# Editing a minibinder against a DUF2442 protein

The target is a DUF2442 domain-containing protein from a Flavobacteriales bacterium.

Target sequence: MSSSKRGNGTSAVRAGKGMDVIEAMILREGLRIADVHPYKDLDLLAIILNSGDVLQARLSDFERLKKATDAQLKKWRLIGGGIGINWDTLDEDLSLRGFIRDSAQQEALRRITARKPATKGKRTSADARAK

Starting 91-residue minibinder: SLEEELERIAAENPEAAREFLAELEEIVEEAFEKSAVEIEDAIVELYKKVESPDYKEVLRMLARALFPPGSSARRRRERILEVIRRLRRRV

The two are predicted to dock like this:
Amino acid sequence: MSSSKRGNGTSAVRAGKGMDVIEAMILREGLRIADVHPYKDLDLLAIILNSGDVLQARLSDFERLKKATDAQLKKWRLIGGGIGINWDTLDEDLSLRGFIRDSAQQEALRRITARKPATKGKRTSADARAK
Amino acid sequence: SLEEELERIAAENPEAAREFLAELEEIVEEAFEKSAVEIEDAIVELYKKVESPDYKEVLRMLARALFPPGSSARRRRERILEVIRRLRRRV
């Protein structure tokens, strides 16, 4: 612990200023990838977090993963205890932050396209007062 | 959309779809209680059993639809299950 001096060239370089919300959440909650399940037949990468939450990604969204065989996809390892995944044989690194960002974007788009006006024409004064 | 593909396969060949839809209903019912990994494993097993490219594509769509991010996953599963049950009564 005598080398506690933080360098700006480390993986935490953006944490000094303007750390984004997702990176802050990962640090605050201690989120880590715990397990990874690629399903080539389903075009699916299931990411299991230490919280028990599951994130999903499409293998075909990643050029080097979509070309890979099942055997190559199984040869993954965690980076930094679960802040990312590496497939050394495919020269691919993916970050936990990236999976969370993509998941949040999909959720936001789904909410926007699935949301219905709650009571677009219902604003009677009597109804509003009863509540 | 998944729901549209389910409607189409049931309309095109009801006899062939009958057993497939029964398998799908069971998977979706289990999705309310089992982990995503357990369900995706079950979908892969059915994927290996079916021969139709259309049924295989439905399974890919289902795998992505059952565990969407966020709080609406249960409502999505309920809608899918309702469609499957309705179609099963017709085939």

The target site combines strand residues H37, Y39, L44, A46, I48, V54, Q56 and R58 with helical residues D41, L42, S103, E107 and R110. All structures and binding outcomes here are computed predictions, not experimental measurements. Each variant is made from the current lead, initially the starting design.

## Y47H and F67G

Binder Y47, in helix 3, rests against target D41, while loop residue F67 grazes target Q56. Predicted affinity falls sharply with this pair of edits. No reliable pose emerges; losing aromatic bulk at either position may be responsible.

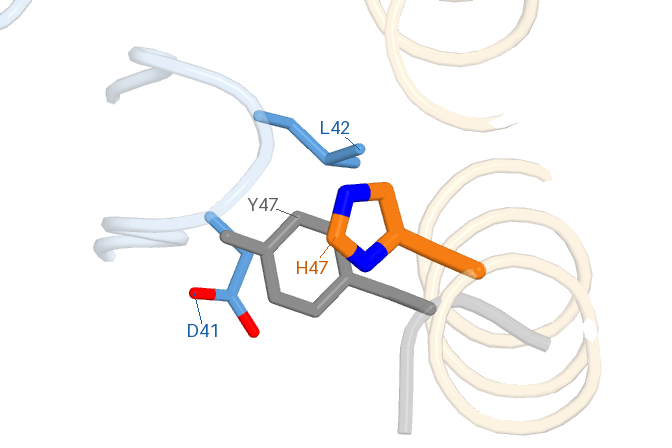
Y47H is shown with the old side chain gray, the new one orange, and target D41 and L42 blue. In every panel, a dashed line is a polar contact in that particular model; the description keeps to bonds found in a majority of the models.

## A36G and I43Y

In binder helix 3, A36 touches target V54 and I43 touches target L42. The variant greatly underperforms in silico and cannot be placed with confidence. Glycine may loosen the helix, or tyrosine may crowd the interface.

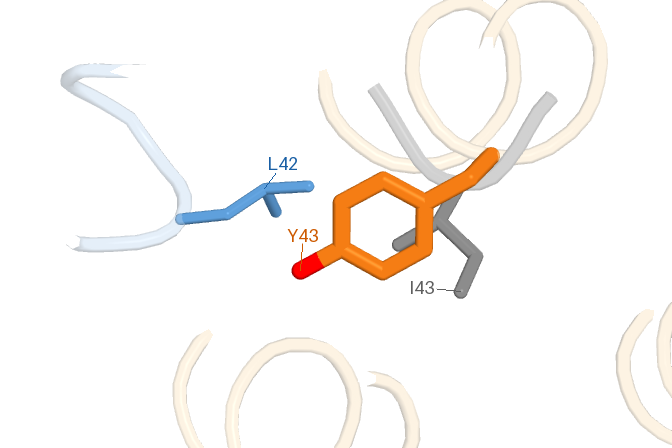
Binder edit I43Y is shown beside target L42.

## V44Q, Y47H and A65I

Binder V44 contacts target Y39 and L42, Y47 meets target D41, and A65 in helix 4 has no stable partner. Predicted binding is improved, and this becomes the current lead.

Q44 keeps only target Y39, while H47 reaches both D41 and L42. I65 makes no lasting contact, and binder R76 approaches the similarly charged target R110. Repacking around target L42 may help, but no edit is isolated.

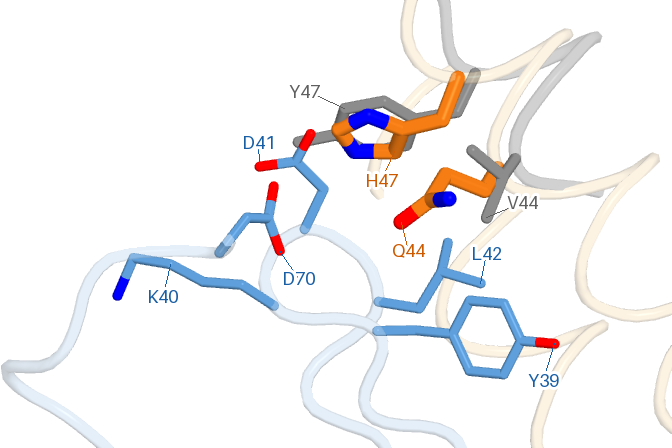
V44Q and Y47H appear with target Y39, K40, D41, L42 and D70.

## H47F and F67G

Binder H47 lies against target D41 and L42, and the F67 backbone hydrogen-bonds to target Q56. The predicted effect is negative.

F47 keeps both partners, but the pose shifts: G67 only brushes target Q56, which binder P68 now contacts. Binder V37 loses a backbone hydrogen bond to target Y39, and binder R64 loses a salt bridge to target D43. Both F67G variants fare poorly, suggesting that glycine makes the loop too flexible.

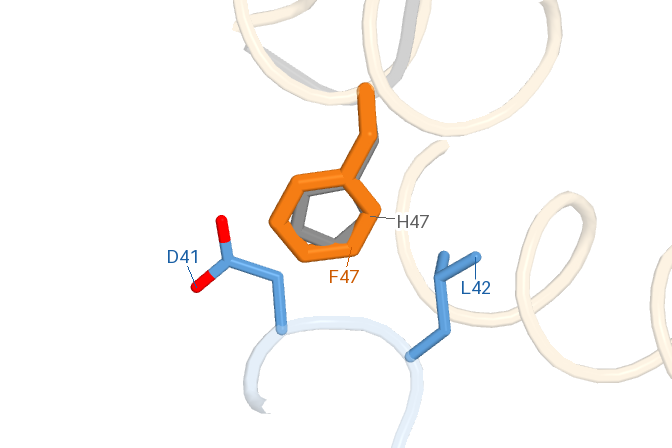
H47F is drawn with target D41 and L42.

## D41L, L59Y and R60F

Binder D41 hydrogen-bonds to target Y39. In helix 4, L59 skims target L42, while R60 packs against it and hydrogen-bonds to the target D41 backbone. The combination is computed to be strongly unfavorable. Its pose is uncertain, plausibly because leucine and phenylalanine side chains cannot supply those bonds.

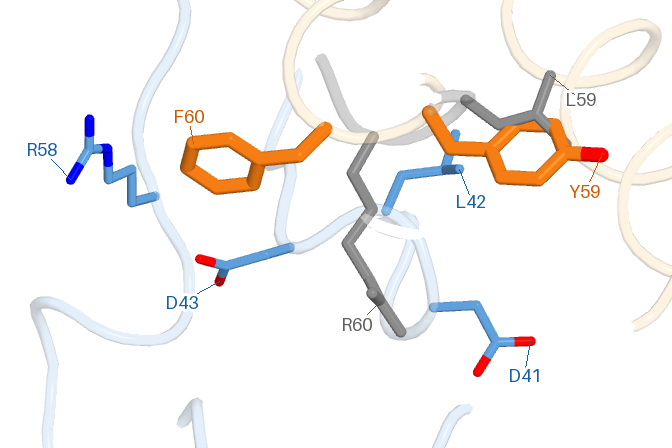
R60F and L59Y appear with target D41, L42, D43 and R58.

## Q44A and H47F

Binder Q44 touches target Y39, and H47 touches target D41 and L42. This variant outperforms the current lead in silico and replaces it. A44 and F47 keep the same partners, so contacts alone do not explain the gain. Alanine favors helices, and phenylalanine may better suit nonpolar target L42.

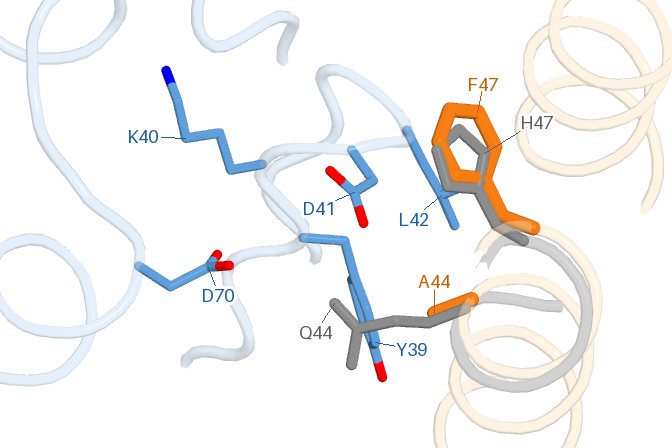
H47F and Q44A are shown with target Y39, K40, D41, L42 and D70.

## E40R and F67R

Binder E40 lies across target Y39 and L44, while the F67 backbone bonds to target Q56. Predicted binding is greatly reduced. The binder adopts a different pose in which neither arginine holds a contact. Long, positively charged side chains may be poorly suited to this partly nonpolar surface.

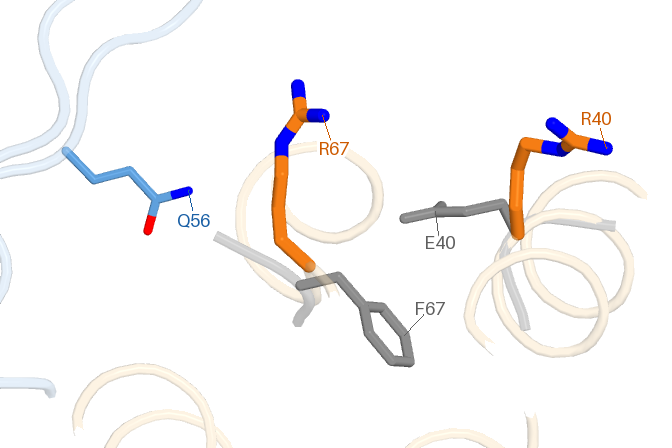
E40R and F67R are drawn with target Q56.

## A44Y, P69V and R76A

Binder A44 contacts target Y39, and loop residue P69 lightly touches target V54, L55, S103 and E107. R76, in helix 5, sits near target R110. Predicted affinity falls steeply, leaving no dependable pose. Crowding at position 44 or loss of proline's rigidity could outweigh any relief of charge repulsion.

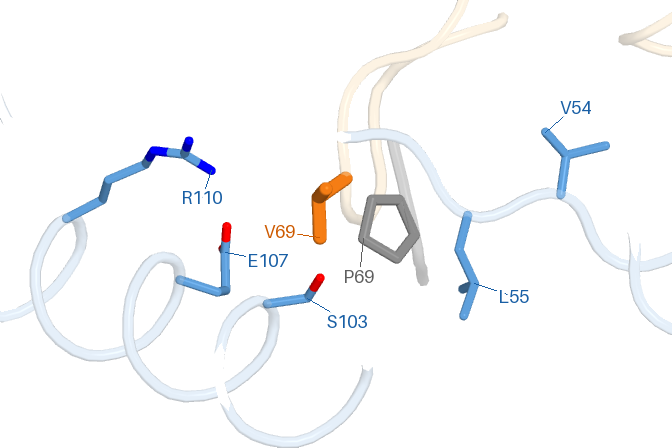
P69V appears with target V54, L55, S103, E107 and R110.

## A44V, F47Y and R76N

Binder A44 meets target Y39, F47 meets target D41 and L42, and R76 neighbors target R110. The predicted effect is strongly negative.

V44 adds target L42, Y47 adds a hydrogen bond to the target D41 backbone, and N76 disengages. Elsewhere, binder D41 stops packing against target Y39, and binder R64 loses its bond to the target D43 backbone. The local gains may come at the expense of neighboring interactions.

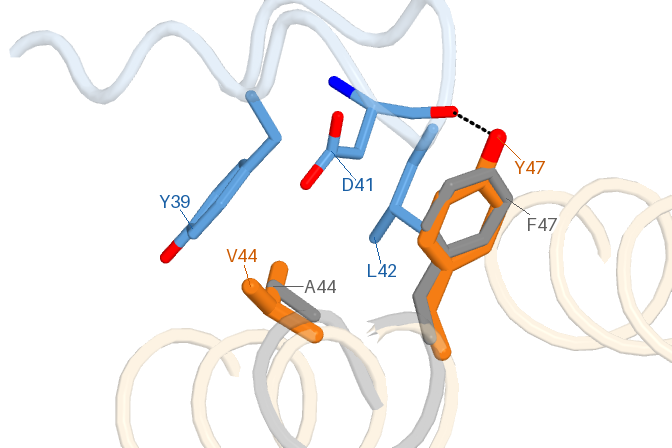
A44V and F47Y are shown beside target Y39, D41 and L42.

## F47K, R64H and P69H

Binder F47 covers target D41 and L42, and P69 has only glancing contacts. Binder R64 forms a salt bridge and hydrogen bond with target D43, bonds through its backbone to Q56, and leans on R58. The variant underperforms badly in silico, with no trustworthy placement. Losing the aromatic packing or arginine's polar network could explain this.

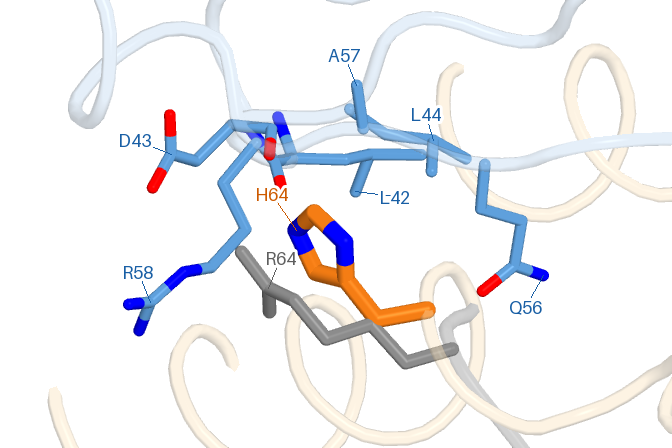
R64H appears with target L42, D43, L44, Q56, A57 and R58.

## L59M and R60Y

Binder L59 grazes target L42; R60 rests on it and bonds to the target D41 backbone. Predicted binding is much reduced, and the pose is unresolved. A rigid tyrosine ring may be unable to reproduce arginine's reach, although L59M could contribute.

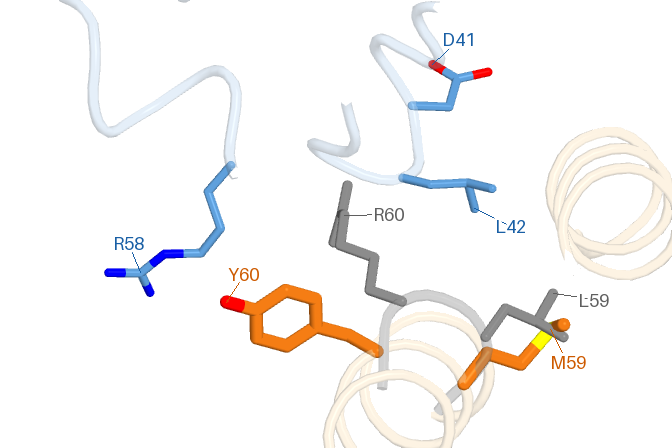
R60Y and L59M are drawn with target D41, L42 and R58.

## I43V, R60K and A63V

Binder I43, R60 and A63 all contact target L42, with R60 also bonding to the target D41 backbone. These edits are computed to be highly unfavorable, yielding no convincing complex. Lysine preserves charge but perhaps not hydrogen-bond geometry, and valine at 63 may crowd target L42.

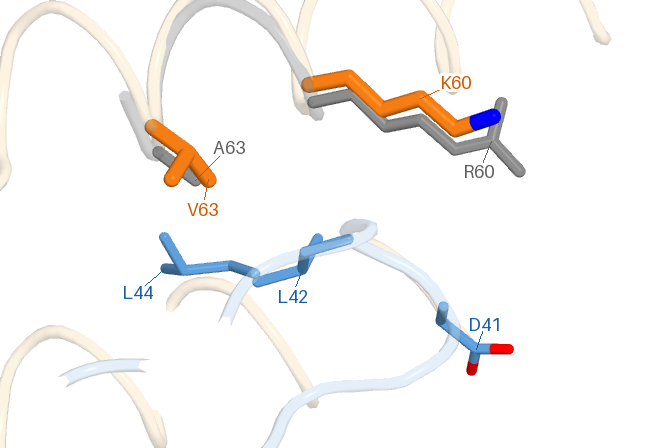
A63V and R60K appear with target D41, L42 and L44.

## R60M and R64K

Binder R60 engages target D41 and L42, while R64 engages target D43, Q56 and R58. Predicted affinity falls markedly. No pose is well supported, possibly because neither replacement offers arginine's broad, hydrogen-bonding guanidinium group.

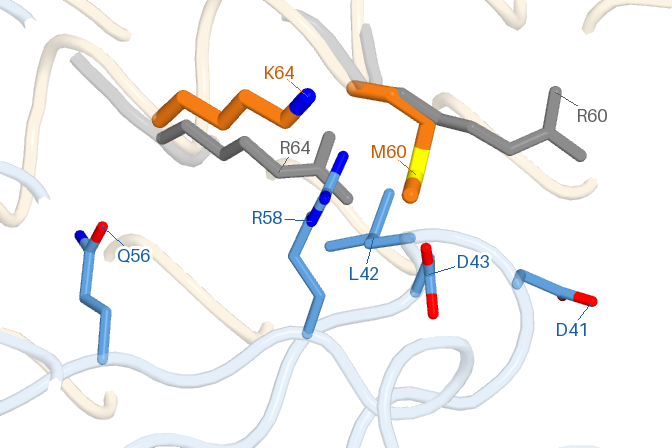
R64K and R60M are shown with target D41, L42, D43, Q56 and R58.

## E40F and I43V

Binder E40 contacts target Y39 and L44, and I43 contacts target L42. Predicted affinity rises, making this the current lead.

F40 retains both partners and adds target A46, while V43 keeps L42. Binder A63 loses its packing on target L42, and R64 its bond to the target D43 backbone. An aromatic ring probably suits this hydrophobic patch better than a carboxylate, though the edits are not separated.

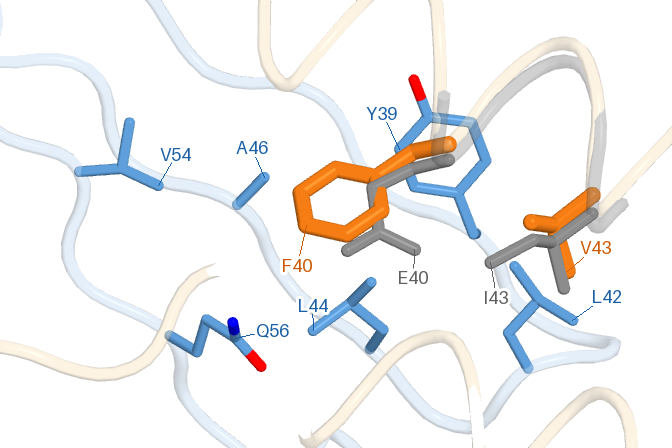
E40F and I43V appear with target Y39, L42, L44, A46, V54 and Q56.

## A44Y and R76K

Binder A44 touches target Y39, and R76 lies against target R110. The variant underperforms in silico. Y44 contacts target Y39, D41 and L42 and hydrogen-bonds to D70, while K76 stays near target R110 without packing against it. The added contacts do not explain the decline; tyrosine's bulk or the lost arginine packing might.

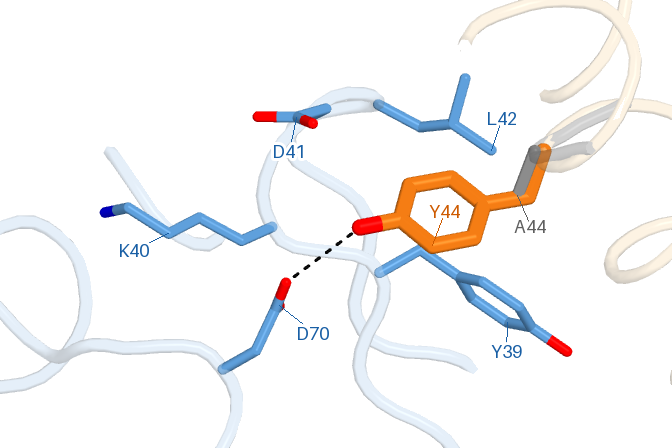
A44Y is drawn with target Y39, K40, D41, L42 and D70.

## V37Q, F40L and D41S

Binder V37 sits on target H37 and I48, F40 covers target Y39, L44 and A46, and binder D41 bonds to target Y39. Predicted binding is reduced.

Q37 loses target I48 but makes a backbone hydrogen bond to Y39. L40 no longer reaches target A46, and S41 only brushes Y39. Thinner hydrophobic coverage and loss of the aspartate's bond are plausible causes.

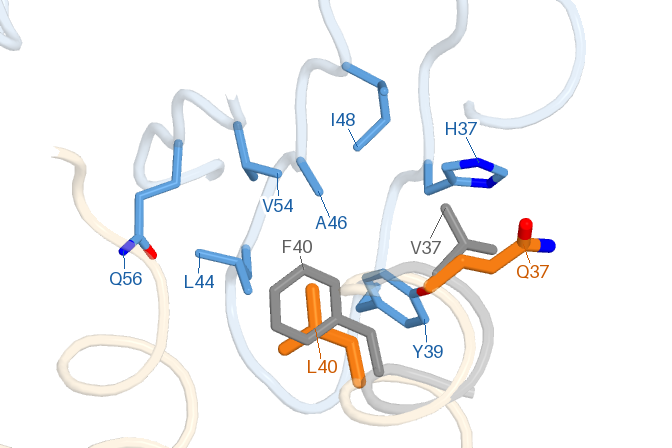
F40L and V37Q appear with target H37, Y39, L44, A46 and I48.

## The design with E40F, I43V, V44A, Y47F and A65I

The best design is the E40F and I43V variant, which also inherits A44, F47 and I65. It far outperforms the starting design in silico, and its interface is predicted with confidence.

Final sequence: SLEEELERIAAENPEAAREFLAELEEIVEEAFEKSAVEIFDAVAELFKKVESPDYKEVLRMLARILFPPGSSARRRRERILEVIRRLRRRV

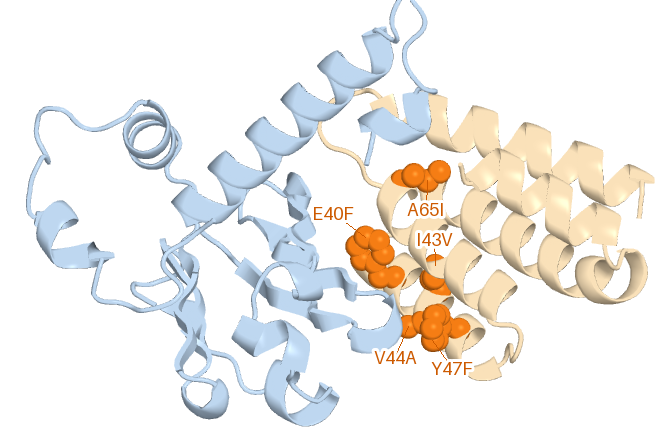
The final complex shows the target in pale blue and the binder in pale orange, with side chains that differ from the start as orange spheres.

The predictions favor a largely nonpolar face on binder helix 3: A36 on target V54, V37 on target H37 and I48, and an aromatic F40 across target Y39, L44 and A46. Binder V43 and F47 cover target L42, with a small alanine at 44 beside target Y39.

They also favor retaining polar anchors: binder D41 bonded to target Y39, R60 to the target D41 backbone, and the F67 backbone to target Q56, along with binder R64. Every variant replacing one of these fares worse, though always alongside other edits. With the same caveat, the predictions discourage glycine at binder positions 36 and 67, tyrosine at 43 and 44, positive charge at 40 and 47, and replacement of P69.